A tryptophan on one of the target's strands offers a binder both a broad ring to rest against and an NH group that can donate a hydrogen bond. The target is a toll/interleukin-1 receptor-like protein from Prosopis alba, possibly a single domain of it, and the binder is an 83-residue minibinder. All structures and binding effects here come from computation, not measurement.

Target sequence: MALARPDTGAPGPSSPSTSPKYDVFLSFRGEDVRYGFAAHLCSALDRQGIYTFRDDEHLERGELISDQLRQAIVQSEIAIVVLTENYFSSRWCLEELVTIVDSRDDRGQIVVPVFYGIDPSDVRHQRRSIAAAFEEHEARCSVDTIRRWREASTKISYLRGWVAEIVG

Starting binder sequence: KKKKEEEEEEEEEEEEEIMEKPIIPYVTYAVKIKRREKKELKEIGDDEELKKLLKKLSNAELEELLEELIEEQEELIKKLKKR

Backbone model:
Amino acid sequence: MALARPDTGAPGPSSPSTSPKYDVFLSFRGEDVRYGFAAHLCSALDRQGIYTFRDDEHLERGELISDQLRQAIVQSEIAIVVLTENYFSSRWCLEELVTIVDSRDDRGQIVVPVFYGIDPSDVRHQRRSIAAAFEEHEARCSVDTIRRWREASTKISYLRGWVAEIVG
Amino acid sequence: KKKKEEEEEEEEEEEEEIMEKPIIPYVTYAVKIKRREKKELKEIGDDEELKKLLKKLSNAELEELLEELIEEQEELIKKLKKR
């Protein structure tokens, strides 16, 4: 009823390692898949008793990942990353991607990429729509930020994952 | 030309179903393995070399299964595209 009343049981957002742990962190661009693939995946995992953090798209551009979101990524056992063309247009998604890839490198988090309507080789070489997305980012973001995003994109493209086509 | 369009629509629906099917069982199994791993790591205590080995074995098992499921999906997609 009141929009100003969110979940009252919000976990201690600044508290390290005392927050609930997630089995799965789901990273995706809501514009592309929120009502289809991502929703079906979340429902199916929930029916299996799997605690999934579903990161919905954030509207503010340039916003850094909050400490709470970073903890959700790092504390999950598995990260599923649904890679679509518009995933790479979102600075928020790219910051999540960097965090996920770093978590895999640092602590062996299981990362499962889903190449949804996109070719892994285009991700690897940042071609076609991905090249265009990075060109736009280069106009607005630091060289160091762009380098981190490109490196994470290349790394995730070399992981084993599922390839899927967007049904039209 | 009409028959070809109907076949393409059926192939696209089958490809989507095939892709979604193996993700759920894989993730479900991986969660079980990771929950088991946590219990085993707790029992080991302070032996960091053994903990590292246990994590490596669990991750290797999951990587092997992922590889098998991806290969099966790729073979199914090839068969669908040959129709």

That tryptophan is the target's W162, and both binder helices touch it. The first helix also runs from target F37 past L45 and I50 to E77, while the second meets I110 and R160. Every replacement is in the binder, and each mutant is built on and compared with the current lead, initially the starting design.

## Mutant 1: I24L, L62F

I24, in the first helix, rests on target A44 and L45, and L62, in the second, on target I110. The pair produces a large predicted loss. Both new residues keep those partners, but binder Q73 loses its hydrogen bond to W162. A change in shape or bulk may disturb how the helices sit, though neither replacement can be singled out.

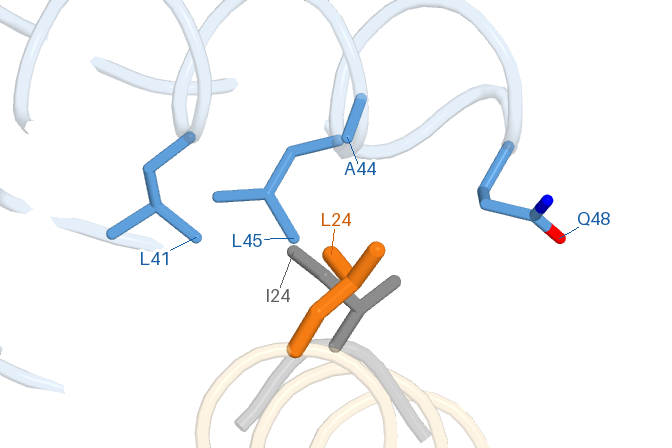
I24L beside target L41, A44, L45 and Q48, with the old side chain gray, the new one orange and target residues blue. The close-ups each come from a single predicted structure, whose polar contacts are dashed; only those that persist from model to model count as bonds in the text.

## Mutant 2: E12R, A30M, V31Y

E12 has no stable partner, A30 touches target I78, and V31 meets target D23 and I50. Predicted affinity decreases sharply. No reliable binding arrangement emerges, so the new contacts are unknown. Two larger side chains at adjacent interface positions could plausibly cause crowding.

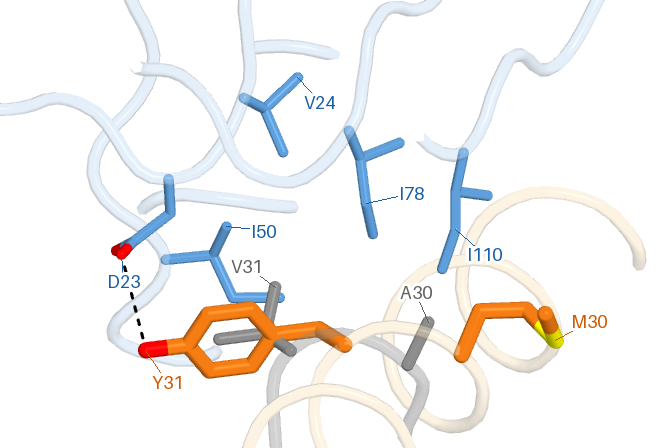
V31Y and A30M with target D23, V24, I50, I78 and I110.

## Mutant 3: E16D

E16 only grazes target Y116. Shortening it leaves predicted affinity essentially unchanged. D16 hydrogen-bonds to Y116 while binder M19 loses contact with that ring, so the two effects may cancel.

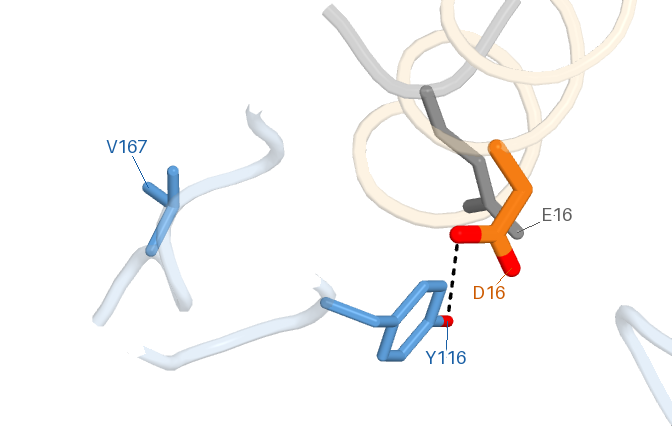
E16D near target Y116 and V167.

## Mutant 4: I24V

I24 lies against the target's helical residues A44 and L45. Trimming it to valine brings neither a predicted gain nor a loss. Valine reaches both partners, suggesting that the extra carbon is dispensable. Elsewhere, binder E74 forms a salt bridge with target R160.

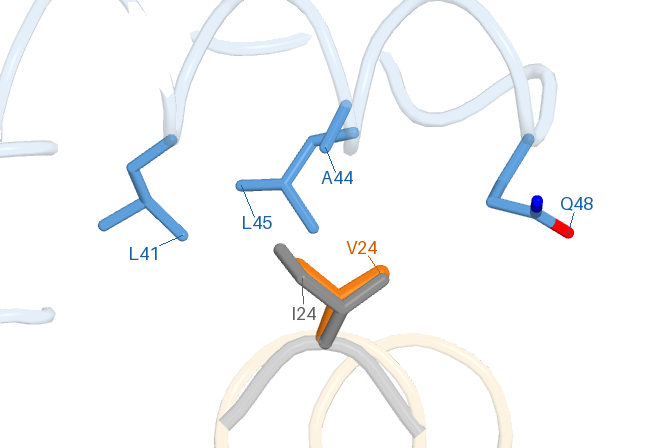
I24V facing target L41, A44, L45 and Q48.

## Mutant 5: E12K, E16Y, K38Y

E12 makes no lasting contact, and E16 brushes target Y116. K38 forms a salt bridge with target E77 but sits near the like charge of K21. This combination is predicted to weaken binding greatly. The binder cannot be placed with confidence. Tyrosine cannot supply the salt bridge, and either new ring might fit poorly, but the cause is unresolved.

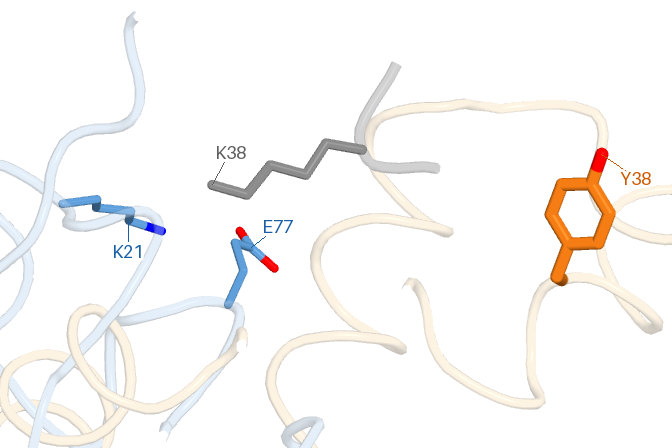
K38Y overlaid on the earlier design's pose, with target K21 and E77.

## Mutant 6: V31L

V31 sits against target D23 and I50. With leucine there, predicted affinity stays about level. L31 additionally reaches E77 and I78, and binder I24 and V27 gain contacts, while M19, T28 and K34 each lose one. The packing seems to be redistributed without improving.

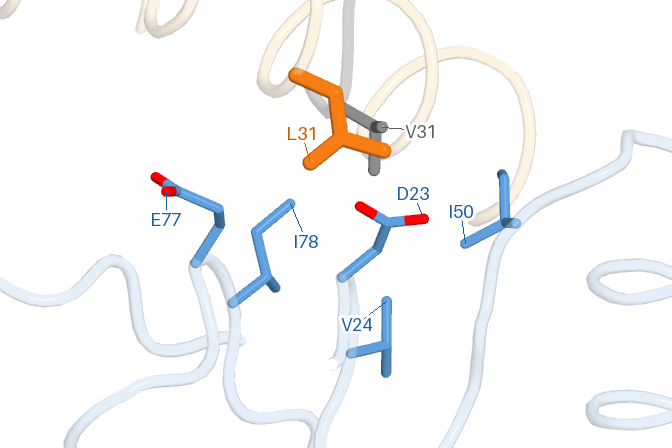
V31L among target D23, V24, I50, E77 and I78.

## Mutant 7: M19Y, Q73V

M19 touches target F37, Y116 and A164, while Q73, in the second helix, lies against W162 and hydrogen-bonds to it. The result is a large predicted loss. There is no dependable model of this complex. A rigid tyrosine may not fit where flexible methionine does, and valine has no side-chain group for hydrogen bonding; either could matter.

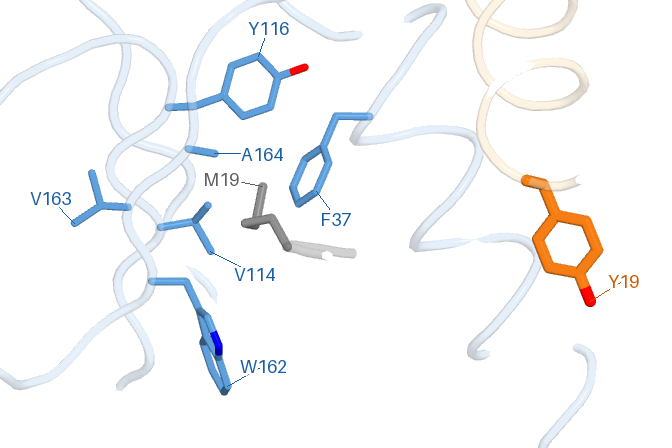
M19Y superimposed on the earlier design's pose, with target F37, Y116, W162 and A164.

## Mutant 8: P22N, V31L, K38R

P22 rests on target W162, V31 meets D23 and I50, and K38 pairs with E77 near K21. Together the replacements are predicted to strengthen binding, and this mutant becomes the current lead.

The binder shifts on the target. N22 touches and hydrogen-bonds to W162, L31 extends to E77 and I78, and R38 keeps the salt bridge while meeting target S19 and P20. Binder E15 gains contacts as M19 and E20 lose some. Removing a proline may relax the helix, and arginine may hold its charge farther from K21. Since V31L alone is neutral, the gain probably needs at least one of its companions.

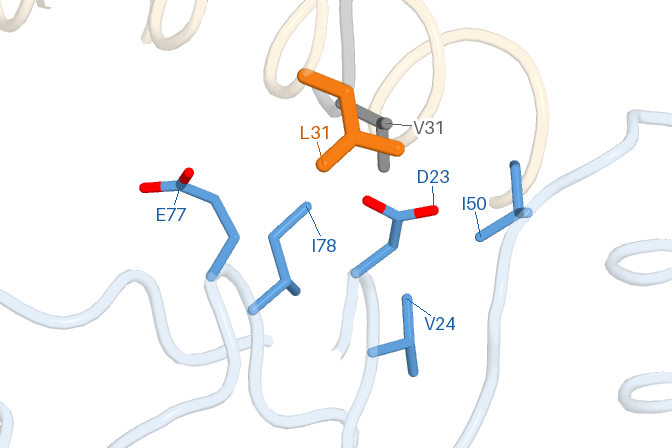
V31L with target D23, V24, I50, E77 and I78.

## Mutant 9: E11Q, N22Q

E11 skims the target loop from E165 to V167, and N22 hydrogen-bonds to W162. Predicted affinity hardly moves. Q11 bonds to the E165 backbone and touches I166, Q22 preserves the W162 contacts, and binder V27 loses I50. Either amide length appears acceptable at position 22.

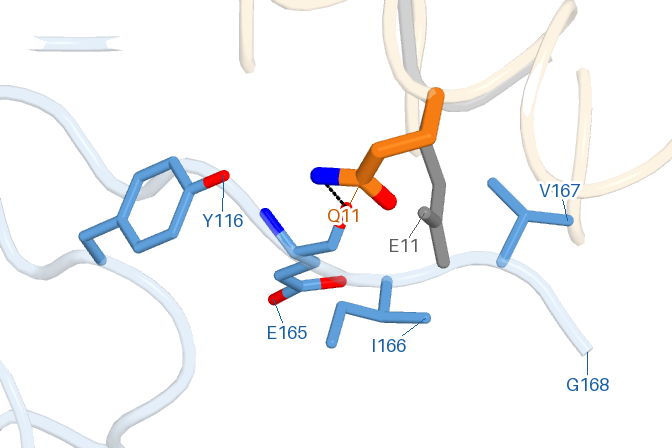
E11Q beside target Y116 and the loop from E165 to G168.

## Mutant 10: E20I

In the current lead, E20 has no persistent contact with the target. Predicted affinity increases with isoleucine, and the replacement is carried forward. I20 settles against F37, H40 and L41 on a target helix. Binder M19 gains W162 and A164, and E16 gains F37, while E15 leaves F37 and Y116. This largely nonpolar patch probably prefers an uncharged side chain to a carboxylate, which is costly to take out of water.

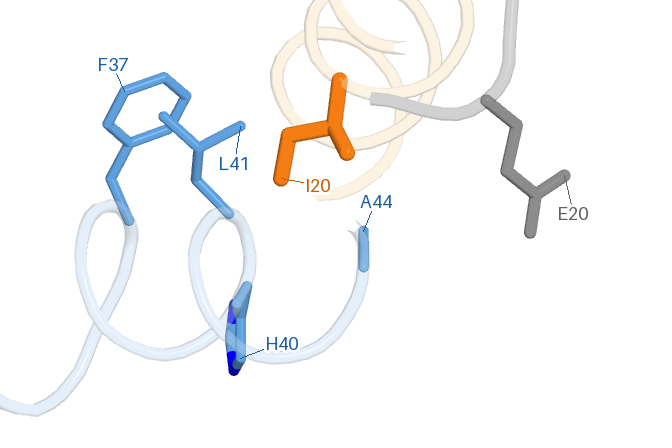
E20I with target F37, H40, L41 and A44, the old binder laid onto the new pose.

## Mutant 11: K2L, I20T

K2 has no regular partner, whereas I20 touches target F37, H40 and L41. No clear predicted gain or loss follows. L2 also lacks a partner, T20 retains only L41, and binder N22 recovers a hydrogen bond to W162. Threonine's apparent adequacy suggests that removing glutamate matters more than covering the whole patch.

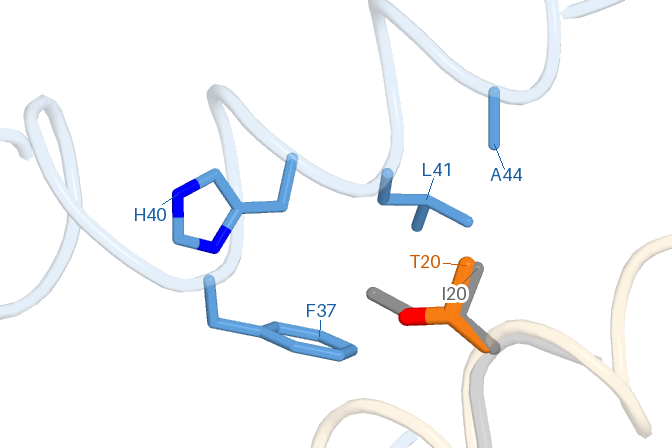
I20T near target F37, H40, L41 and A44.

## Mutant 12: Y26W, R38L

Y26 lies on target I110, V112 and W162, and R38 touches P20 and forms a salt bridge with E77. These replacements are predicted to weaken binding. W26 adds I78, but L38 holds no stable contact, and binder V27 and K34 lose I78 and E77 respectively. The missing salt bridge is a plausible cause, as is the larger ring displacing its neighbours.

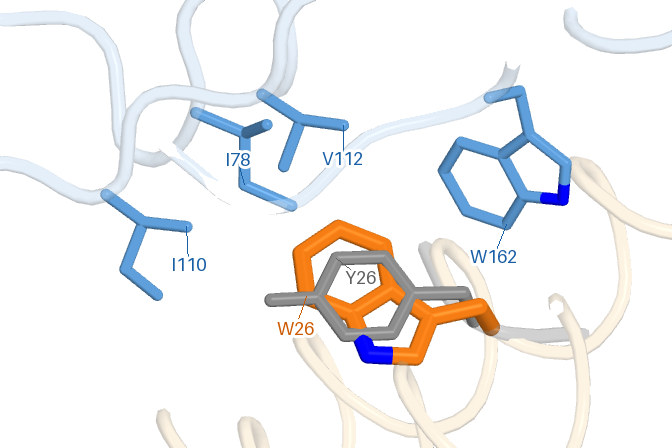
Y26W with target I78, I110, V112 and W162.

## Mutant 13: I24V, L69S

I24 now meets target A44, L45 and Q48, while L69, in the second helix, is only in glancing contact with W162. The pair yields a predicted gain and becomes the current lead.

V24 keeps all three partners, and S69 both touches and hydrogen-bonds to W162. Binder E15, E16 and M19 gain contacts, while N22, Y26 and V27 each lose one. A small hydroxyl side chain may suit the edge of the tryptophan. The earlier neutrality of I24V points toward L69S, but that comparison uses a different background, so the credit is uncertain.

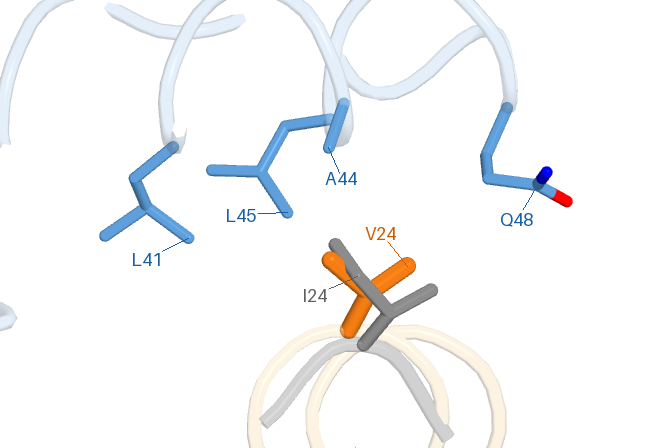
I24V against target L41, A44, L45 and Q48.

## Mutant 14: E15R, T28Q

E15 touches target A164 and I166 and hydrogen-bonds to the E165 backbone, while T28 scarcely reaches Q48 and I50. Predicted affinity remains much the same. R15 only brushes the target loop, binder E16 loses its packing against H40, and Q28 hydrogen-bonds to Q48. One polar contact may be standing in for another.

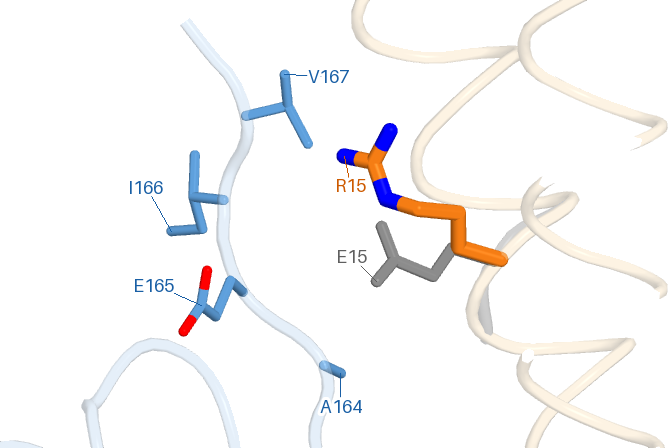
E15R beside target A164, E165, I166 and V167.

## Mutant 15: E15R, E16D, K34R

E15 contacts the target from A164 to I166, E16 meets F37 and hydrogen-bonds to H40, and K34 lies against E77 and I110. The three are predicted neither to strengthen nor to weaken binding appreciably. R15 and D16 both hydrogen-bond to Y116, and R34 adds a salt bridge with E77 and a bond to the G108 backbone. Such bonds compete with water, which may limit their value.

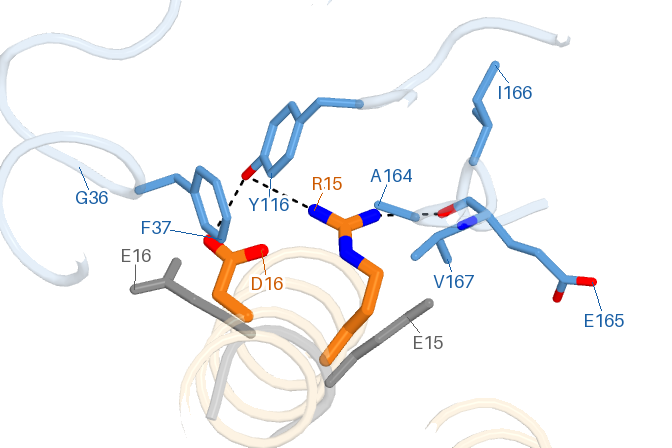
E15R and E16D with target F37, Y116, A164 and E165.

## Mutant 16: E15R, E16D

Here the same two glutamates are replaced, E15 beside target A164 to I166 and E16 beside F37 and H40. Predicted affinity is again about that of the current lead. Both new residues bond to Y116, D16 leaves H40, and binder K81 pairs with target E165, as in the previous mutant. Comparing the two suggests that K34R adds little.

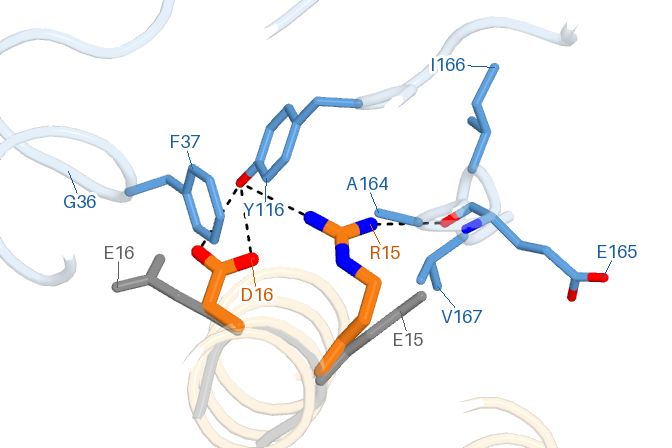
E15R and E16D near target F37, Y116, A164 and E165.

## Mutant 17: E12R, K34R

E12 now touches target I166 and V167, and K34 meets E77 and I110. There is no appreciable predicted gain or loss. R12 keeps only I166, R34 again bonds to E77 and the G108 backbone, and binder E16 switches from H40 to Y116. These polar arrangements appear roughly interchangeable.

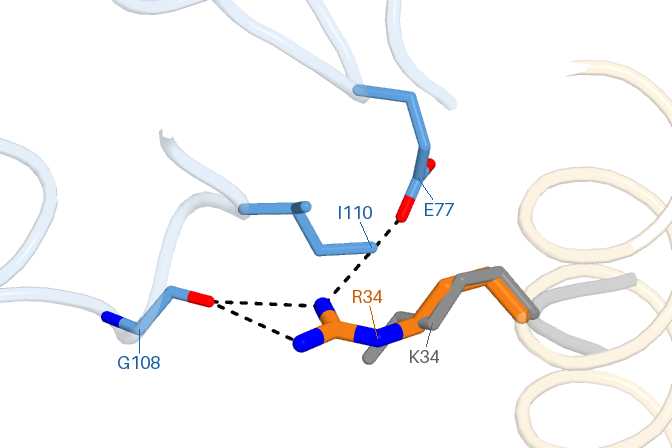
K34R with target E77, G108 and I110.

## The resulting design

Mutant 13 is the best design overall, carrying E20I, P22N, I24V, V31L, K38R and L69S. It shows a large predicted gain over the start, and its interface is modelled with confidence.

Final binder sequence: KKKKEEEEEEEEEEEEEIMIKNIVPYVTYALKIKRRERKELKEIGDDEELKKLLKKLSNAELEELLEESIEEQEELIKKLKKR

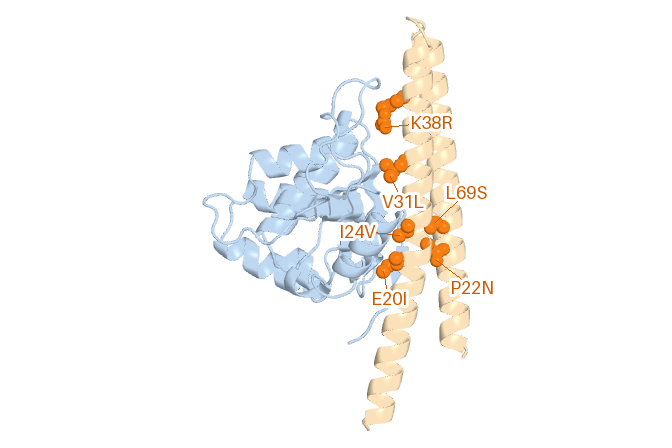
The whole final complex, with the target pale blue, the binder pale orange and side chains that differ from the start as orange spheres.

## What this target wants

The predictions favor a nonpolar core with polar partners around it. Binder M19, I23, Y26, L66 and I70 surround target W162, while S69 hydrogen-bonds to it and Q73 to the V163 backbone. Position 20, facing F37, H40 and L41, does best uncharged, with isoleucine or threonine. Modest aliphatic side chains at 24, 27, 31 and 62 cover L45, I50, I78 and I110.

The favored design also pairs R35 with target D23, R38 with E77, and E67 with R160. Positions 11, 12, 15, 16, 28 and 34 accept alternative polar residues, but extra hydrogen bonds there bring no clear predicted gain.

The predictions argue against glutamate at 20 and, more tentatively, against giving up the positive charge at 38 or adding aromatic bulk. Every mutant with a new aromatic residue, at 16, 19, 26, 31, 38 or 62, shows a predicted loss, although each also carries other replacements.